A lone cysteine sits in a loop between two helices of TerW, a bacterial tellurium resistance protein and the target here.

The target sequence is: MQLSTRQARVYKLATILGPGKPVTAAKIITALACSEPTLTRALKDLRESYSADIKYSKASHAYQLVDPGLLNKKQLRRMSEALTANAQLKPAQTVNVVSLDKEKKKAVSLSLKMSILQKIELISMLSGVTRSEAVEMIVGEYADRLIREIKAEQKAGE

The starting design, a 66-residue helical minibinder, is: SEIEDLEEEIDLAKHDLRYFERQMREVAKDMGSRANRARFRALAQRYQATQAQKRRLQRQLRRARQ

A model of the two together, with the target as the first chain:
């Protein structure tokens, strides 16, 4: 049966804490690839749905399952198997939905590799600018140097 | 309630998106590293997936409010 994103997160958290060893918050966040509020909610879900007693050590910044409640070995095995089965289901493809921003800009039509588009989108996100502005930033940063290099190569080859 | 659950899940998705963005910004400081380029791609994929999930939740929320 397919797990929702929220269920899968709770199951993965359960498998991480299930052995009963302390695990740092940083390690859990990295393993779940989530924000701290998302981790806090998953911990709440385990405590409420499985009666799990999870203690937090401020000194070590770690969580530890001290009373598994309903998270016995059989339940943890079922959760691990469900995670494995869920991972084998094809997730929805990453949809390559290109923004319709081109409708409001000068007509420049380019075919770009997805890896290049991803870099343009990241610059846009990091700088808080549109994709068009991100391209303008890249060109502004490098174009003059590249033009000089091209002219120098043309001279040498002549 | 369904509405409250959807609102919470949308809020968590927003927090996750900010986290992925911060991580991508940090990794982008050294894109010469092959490991960092791979980590960046993985973070970008998670960002896109979480955005798509947030949009689905927002559609569900609109329907639930009708």
């Amino acid at each position: 049966m397919q797990l929702s994103t929220r269920q899968a997160r709770v199951y993965k958290l359960a498998t991480i804490l299930g052995p009963g060893k302390p695990v740092t918050a940083a390690k859990i966040i990295t393993a779940l690839a989530c924000s701290e509020p998302t981790l806090t909610r998953a911990l709440k879900d385990l405590r409420e749905s499985y009666s799990a007693d999870i203690k937090y050590s401020k000194a070590s910044h770690a969580y530890q399952l001290v009373d598994p409640g309903l998270l016995n070995k059989k339940q943890l095995r079922r959760m691990s198997e469900a995670l494995t089965a869920n991972a084998q289901l094809k997730p929805a493809q990453t949809v390559n939905v290109v923004s319709l921003d081109k409708e409001k800009k000068k007509a420049v039509s380019l075919s770009l590799k997805m890896s290049i588009l991803q870099k343009i989108e990241l610059i846009s996100m990091l700088s808080g600018v549109t994709r068009s502005e991100a391209v303008e930033m890249i060109v502004g940063e490098y174009a003059d140097r590249l033009i000089r290099e091209i002219k120098a190569e043309q001279k040498a080859g002549e | 309630s369904e509405i409250e659950d959807l609102e919470e899940e949308i809020d968590l998705a927003k927090h996750d998106l900010r986290y992925f963005e911060r991580q991508m910004r940090e990794v982008a400081k050294d894109m010469g590293s092959r490991a960092n380029r791979a980590r960046f791609r993985a973070l970008a994929q998670r960002y896109q997936a979480t955005q798509a999930q947030k949009r689905r939740l927002q559609r569900q929320l609109r329907r639930a409010r009708q």

Every structure and every shift in binding described here is computed, and none is measured. Each mutant is built from the baseline, the best design so far, and compared with it. Residues belong to the binder unless marked as the target's.

Q: The starting design has no reliable pose on TerW, so its contacts are unknown. How do His15Tyr, Arg25Tyr, Arg46Met and Gln48Ser, two changes on each helix, alter affinity?

A: They probably lower it. The mutant also lacks a reliable pose, leaving no contacts to explain the decline. The starting design remains the baseline.

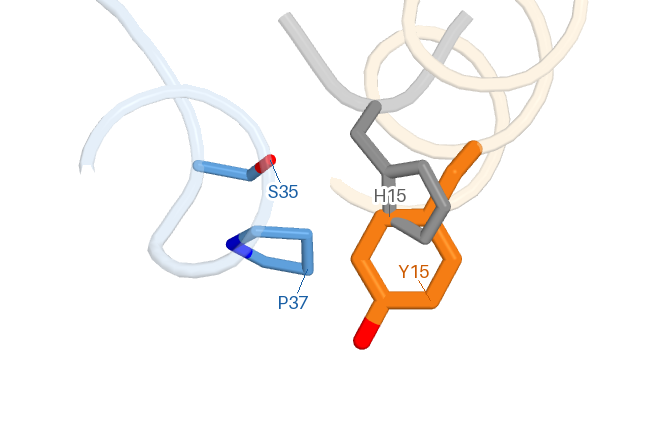
His15Tyr with target Ser35 and Pro37; in close-ups the old side chain is gray, the new one orange and the target's residues blue. The close-ups each come from a single predicted structure, whose polar contacts are dashed; only those that persist from model to model count as bonds in the text.

Q: Asp5 in the first helix and Arg46 in the second likewise have no known partners. Do Asp5Glu and Arg46Asn bring about stronger binding than the baseline's?

A: Yes, far stronger binding is predicted, and both changes are kept. A defined pose appears, with Glu5 forming a salt bridge to target Arg6 and Asn46 grazing target Ala33. The longer acid may reach further, and removing an arginine may ease repulsion from a positively charged site, but the two effects cannot be separated.

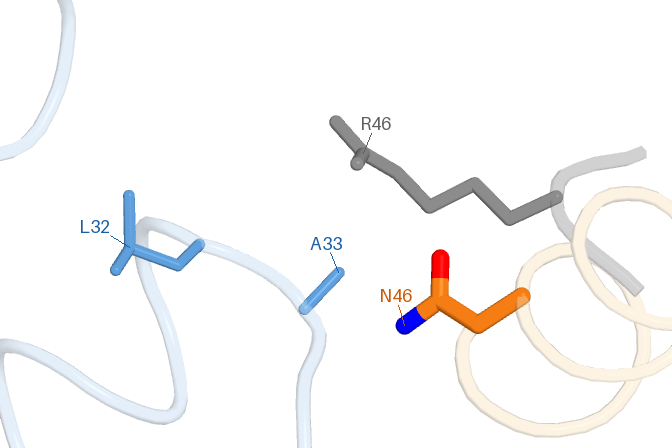
Arg46Asn with target Leu32 and Ala33.

Q: Glu21 brushes target Leu126 and Gln53 rests against target Thr5, while Arg39 and Arg56 have no lasting partners. Is binding lost with Glu21Arg, Arg39Ala, Gln53Ile and Arg56Gln?

A: No, a gain is predicted, and all four enter the baseline. The pose shifts, Ile53 only skims target Thr5, and the other three make no regular contact. The contacts do not explain this improvement.

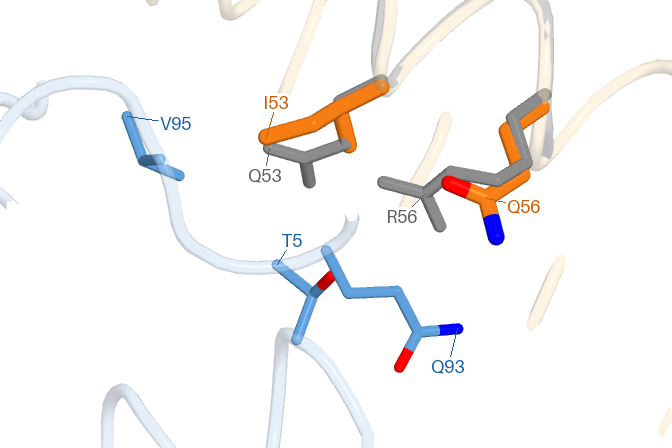
Gln53Ile and Arg56Gln with target Thr5, Gln93 and Val95.

Q: Glu8, in the first helix, forms salt bridges with target Arg6 and Arg41 and lies against the latter. How does Glu8Gln change affinity?

A: It probably lowers it sharply, and no dependable pose remains. Glutamine has nearly the shape of glutamate but no charge, which suggests that the two arginines need a negative partner here. Glu8 stays.

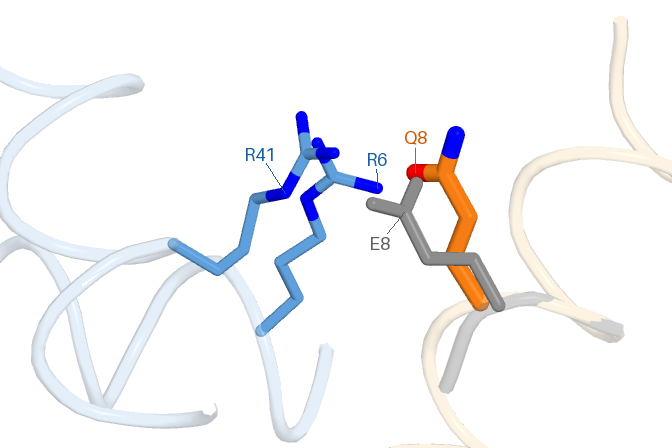
Glu8Gln, overlaid on the earlier pose, with target Arg6 and Arg41.

Q: Along the first helix, Leu12 touches target Pro37 and Arg41, Asp16 hydrogen-bonds to target Ser35 and Thr38, and Tyr19 covers target Ile29, Cys34 and Ser35. Ile53 skims target Thr5. Do Leu12Glu, Asp16Tyr, Tyr19Leu and Ile53Thr strengthen binding?

A: No, predicted binding weakens greatly and the pose becomes uncertain. Three successive turns of the contact face change chemistry at once, plausibly disrupting both packing and hydrogen bonds, though no single change can be blamed.

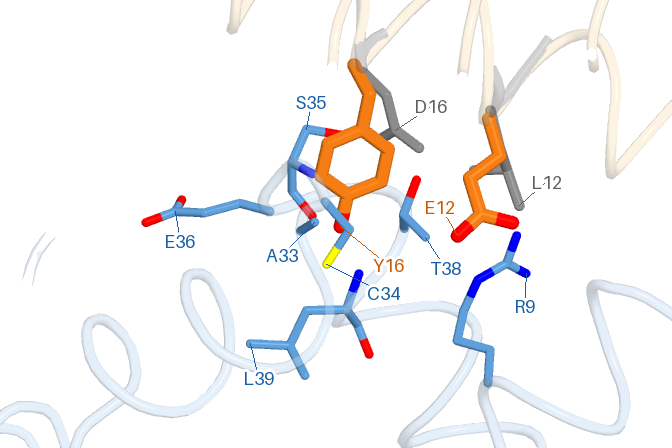
Asp16Tyr and Leu12Glu, overlaid on the earlier pose, with target Arg9, Ala33, Cys34, Ser35, Glu36, Thr38 and Leu39.

Q: Leu12 nestles against target Pro37 and Arg41. Is binding lost with Leu12Phe alone?

A: Yes, computed binding declines steeply. The ring keeps both partners, and in a shifted pose both it and Asp16 press on target Thr38. The extra bulk may push the helix out of its preferred seat, so more contact need not mean a better fit.

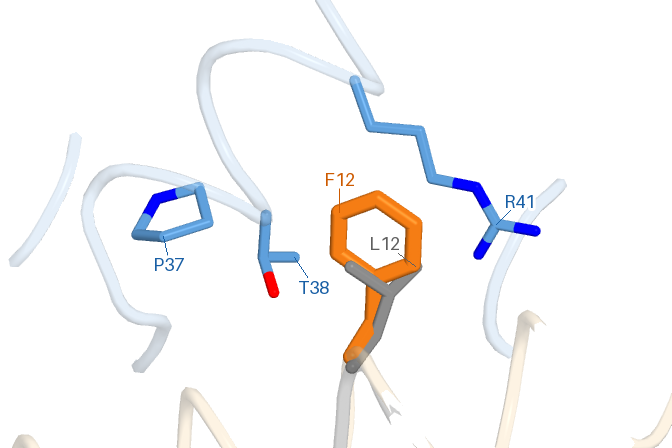
Leu12Phe with target Pro37, Thr38 and Arg41.

Q: Glu9 leans on target Arg6 and forms a salt bridge with target Arg9, whereas Ala39 has no regular partner. How do Glu9His and Ala39Ser affect affinity?

A: They probably lower it a great deal, leaving no trustworthy pose. Histidine cannot supply the negative charge for that salt bridge, making it the likelier cause, although it is not tested alone.

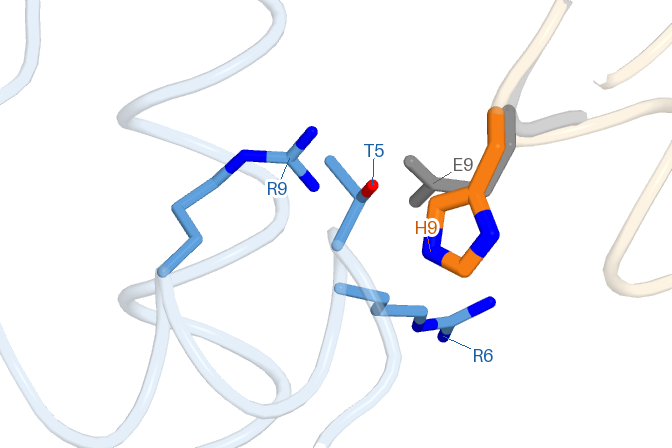
Glu9His, overlaid on the earlier pose, with target Thr5, Arg6 and Arg9.

Q: In the second helix, Ala38 and Ala42 lack steady contacts, while Asn46 and Ile53 graze target Ala33 and Thr5, respectively. Do Ala38Arg, Ala42Glu, Asn46Phe and Ile53Glu give stronger binding?

A: No, modelled binding weakens. Phe46 and Glu53 sit more firmly against those same partners, but the binder adopts a different pose. These closer contacts do not account for the loss, and the baseline stands.

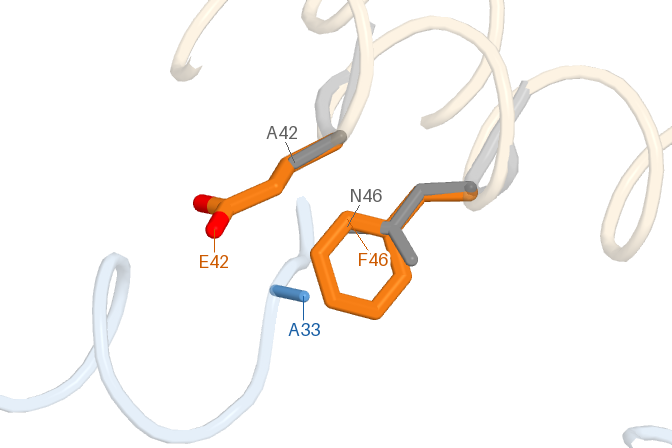
Asn46Phe and Ala42Glu with target Ala33.

Q: Tyr19 lies across target Ile29, Cys34 and Ser35, where a helix gives way to the cysteine's loop. Is binding lost with Tyr19Phe?

A: No, it is predicted to improve, and Phe19 joins the baseline. The pose differs, yet the ring meets the same residues. Only a hydroxyl group is removed, so this largely nonpolar patch may prefer a ring with no polar group to accommodate.

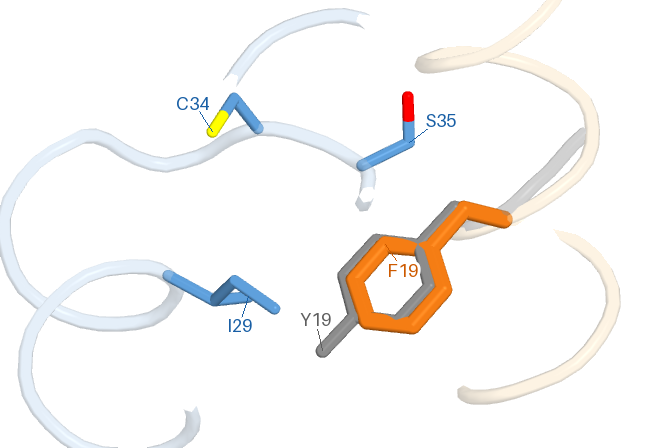
Tyr19Phe with target Ile29, Cys34 and Ser35.

Q: Glu8 pairs with target Arg6 and Arg41, and Asp16 touches target Cys34 while hydrogen-bonding to target Ser35 and Thr38. What do Glu8Gln and Asp16Thr do to affinity?

A: They probably reduce it severely, and the binder can no longer be placed with confidence. Glu8Gln does this by itself in an earlier mutant, so the result says little about threonine at position 16.

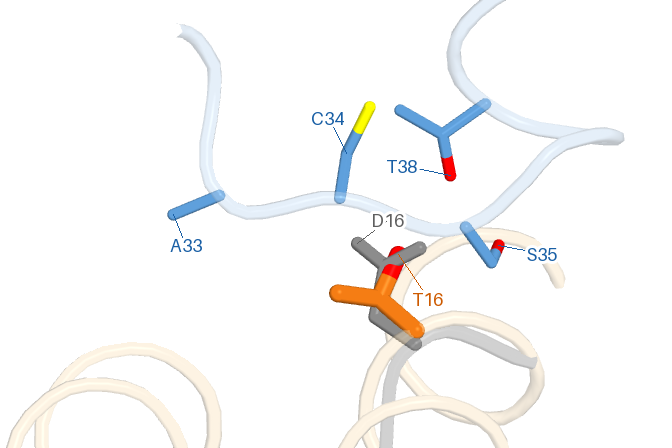
Asp16Thr, overlaid on the earlier pose, with target Ala33, Cys34, Ser35 and Thr38.

Q: Neither Arg21 in the first helix nor Gln51 in the second keeps hold of the target. Do Arg21Leu and Gln51Phe bring about stronger binding?

A: No, predicted binding roughly matches the baseline, which is retained. In a shifted pose, Leu21 meets target Glu141, Phe51 meets target Gly140, and the unchanged Phe40 reaches target Leu126. These contacts outside the main site appear to bring little net benefit.

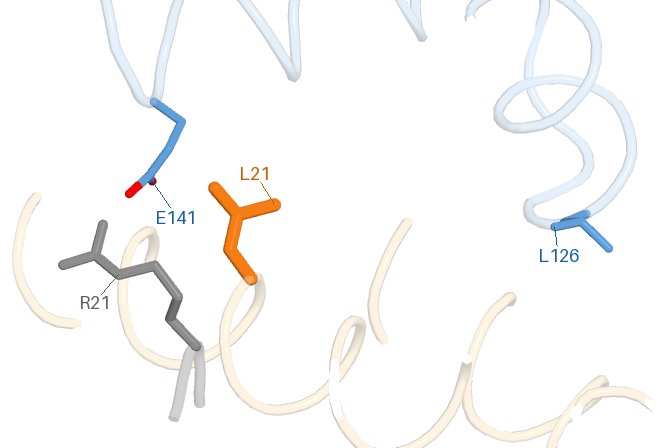
Arg21Leu with target Leu126 and Glu141.

Q: Phe19 covers target Ile29, Cys34 and Ser35, and Arg21 has no steady partner. Is binding lost with Phe19Tyr and Arg21Glu, which restore two starting residues?

A: Yes, a large decline is predicted. Tyr19 keeps the ring's partners and Glu21 finds none. As the pose shifts, Met24 touches target Leu126, Phe40 touches target Met125, and the backbone of Ala28 hydrogen-bonds to target Gln118. The returning hydroxyl likely explains part of the loss; the charge reversal may add to it, though the contacts do not show how.

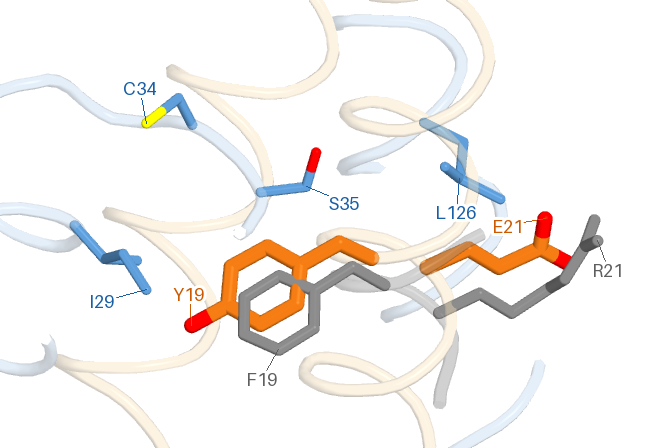
Phe19Tyr and Arg21Glu with target Ile29, Cys34, Ser35 and Leu126.

Q: In the second helix, Gln51 makes no lasting contact and Ile53 just reaches target Thr5. How do Gln51Arg and Ile53Glu change affinity?

A: They probably lower it. The pose shifts and Arg51 finds no partner, while Glu53 settles against target Thr5 and hydrogen-bonds to it. That bond may not repay the cost of drawing a charged group partly out of water.

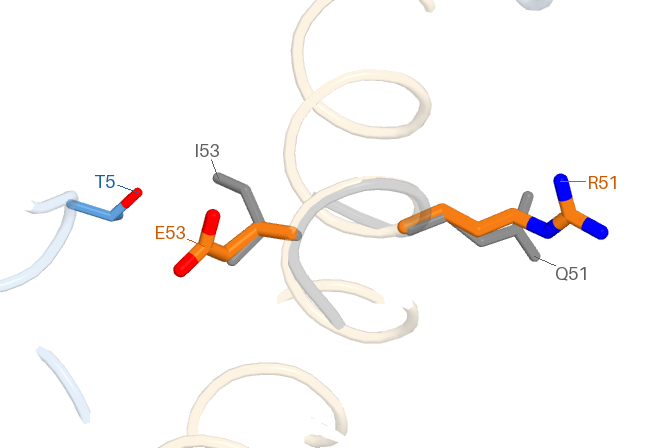
Gln51Arg and Ile53Glu with target Thr5.

Q: Asp16 hydrogen-bonds to target Thr38 and to both the side chain and backbone of target Ser35. Asn46 grazes target Ala33, and Tyr47 and Gln48 lack regular contacts. Do Asp16Gln, Asn46Tyr, Tyr47Met and Gln48Met make binding stronger?

A: No, it is expected to be far weaker, with no credible pose. A longer, neutral glutamine may fit poorly where the short aspartate meets the loop, but the other three changes could share the blame.

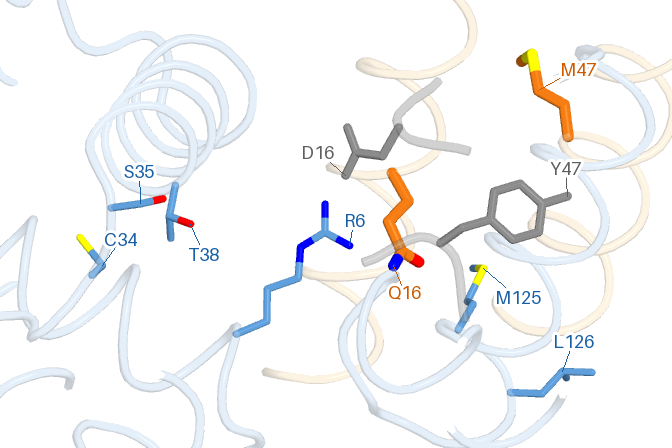
Asp16Gln and Tyr47Met with target Arg6, Cys34, Ser35, Thr38, Met125 and Leu126.

Q: Ile53 makes only glancing contact with target Thr5. Is binding lost with Ile53Val?

A: No, it is predicted to be about preserved. The pose shifts, and valine touches the threonine just as lightly, so isoleucine's extra carbon seems to matter little. With no clear gain, the baseline keeps Ile53.

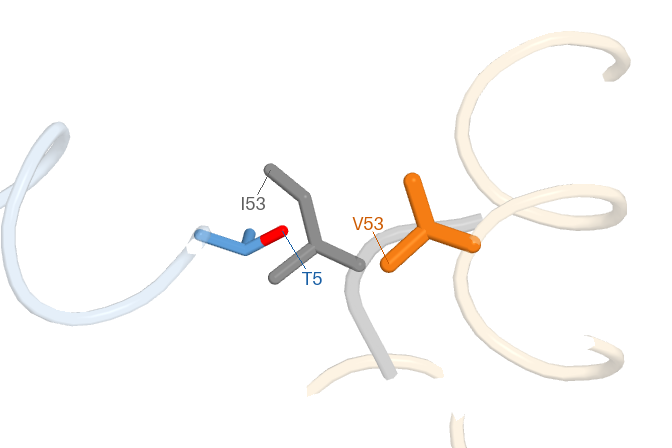
Ile53Val with target Thr5.

Q: At that same light contact with target Thr5, does Ile53Glu alone bring about stronger binding?

A: No, computed binding weakens, although Glu53 again rests on the threonine and hydrogen-bonds to it in a shifted pose. This isolates a change shared by two earlier mutants that also fare worse. Since valine is tolerated, the cost plausibly comes from placing a charge here.

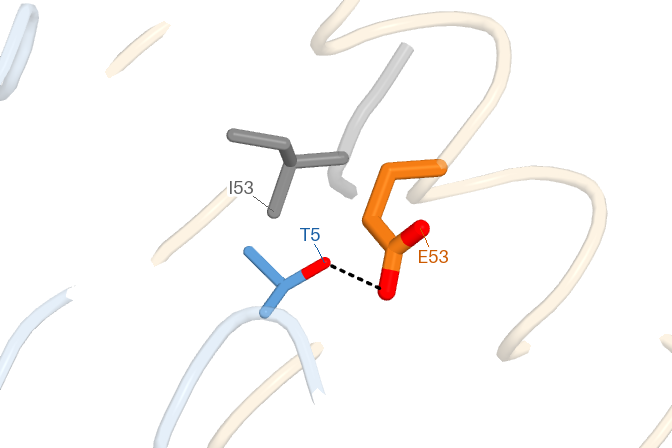
Ile53Glu with target Thr5.

Q: Ala42, Leu43 and Gln45 in the second helix have no steady target partners, and Ile53 brushes target Thr5. How do Ala42Leu, Leu43Ala, Gln45Ala and Ile53Arg affect affinity?

A: They probably lower it greatly, and no reliable pose survives. So little direct contact is at stake that the cause is unclear. Arg53 might be repelled by the target's arginines, or the other changes might disturb how the binder's helices fit together.

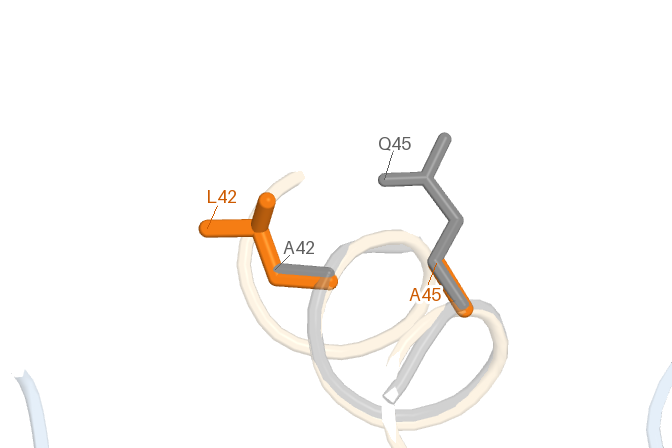
Ala42Leu and Gln45Ala, overlaid on the earlier pose, with no target residue near enough to draw.

Q: The ring of Phe19 rests on target Ile29, Cys34 and Ser35. Is binding lost with Phe19Leu?

A: Yes, predicted binding falls sharply and the pose becomes uncertain. Leucine is hydrophobic too, but both phenylalanine and tyrosine support a defined pose, which suggests that this patch needs a broad, flat ring.

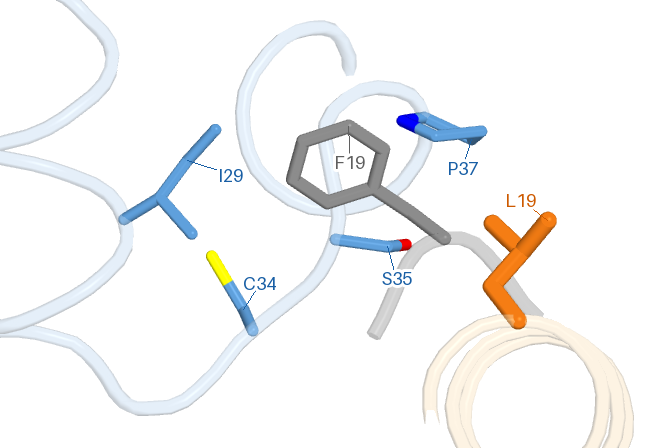
Phe19Leu with target Ile29, Cys34, Ser35 and Pro37.

The best design overall is the baseline established by Tyr19Phe, which also carries Asp5Glu, Glu21Arg, Arg39Ala, Arg46Asn, Gln53Ile and Arg56Gln. It has a confidently modelled interface and is predicted to bind far better than the start.

Its sequence is: SEIEELEEEIDLAKHDLRFFRRQMREVAKDMGSRANRAAFRALAQNYQATQAIKRQLQRQLRRARQ

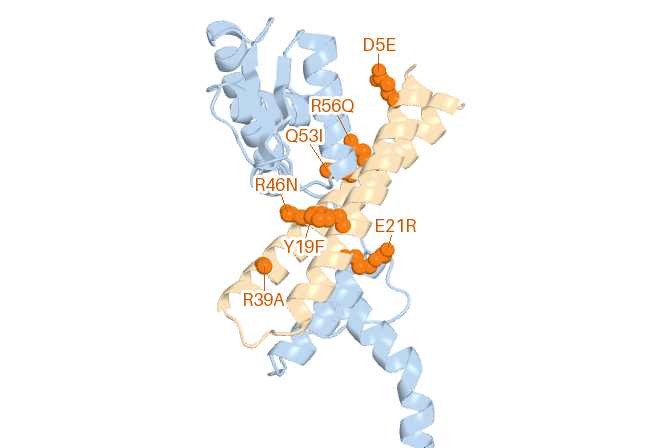
The whole final complex, with the target pale blue, the binder pale orange and side chains that differ from the start as orange spheres.

Against TerW, the predictions favor one helical face that runs from acidic to aromatic. Glu8 supplies a negative charge for target Arg6 and Arg41, and Glu9 does so for target Arg6 and Arg9. In the middle, the moderately sized Leu12 fits against target Pro37 and Arg41, and the short Asp16 hydrogen-bonds to target Ser35 and Thr38. Phe19 then lays a plain aromatic ring over target Ile29, Cys34 and Ser35. His15 and Phe20 complete the face, touching target Pro37 and Ala33, respectively. Single changes support the preferences at positions 8, 12 and 19, while those at 9 and 16 rest on contacts and combined changes.

The predictions disfavor removing the interface acids, enlarging Leu12 to phenylalanine, or trading the ring at 19 for leucine. At position 53, they prefer isoleucine or valine to glutamate. Extra contacts around the edges bring no dependable predicted gain, so the charge and fit of the first helix come first.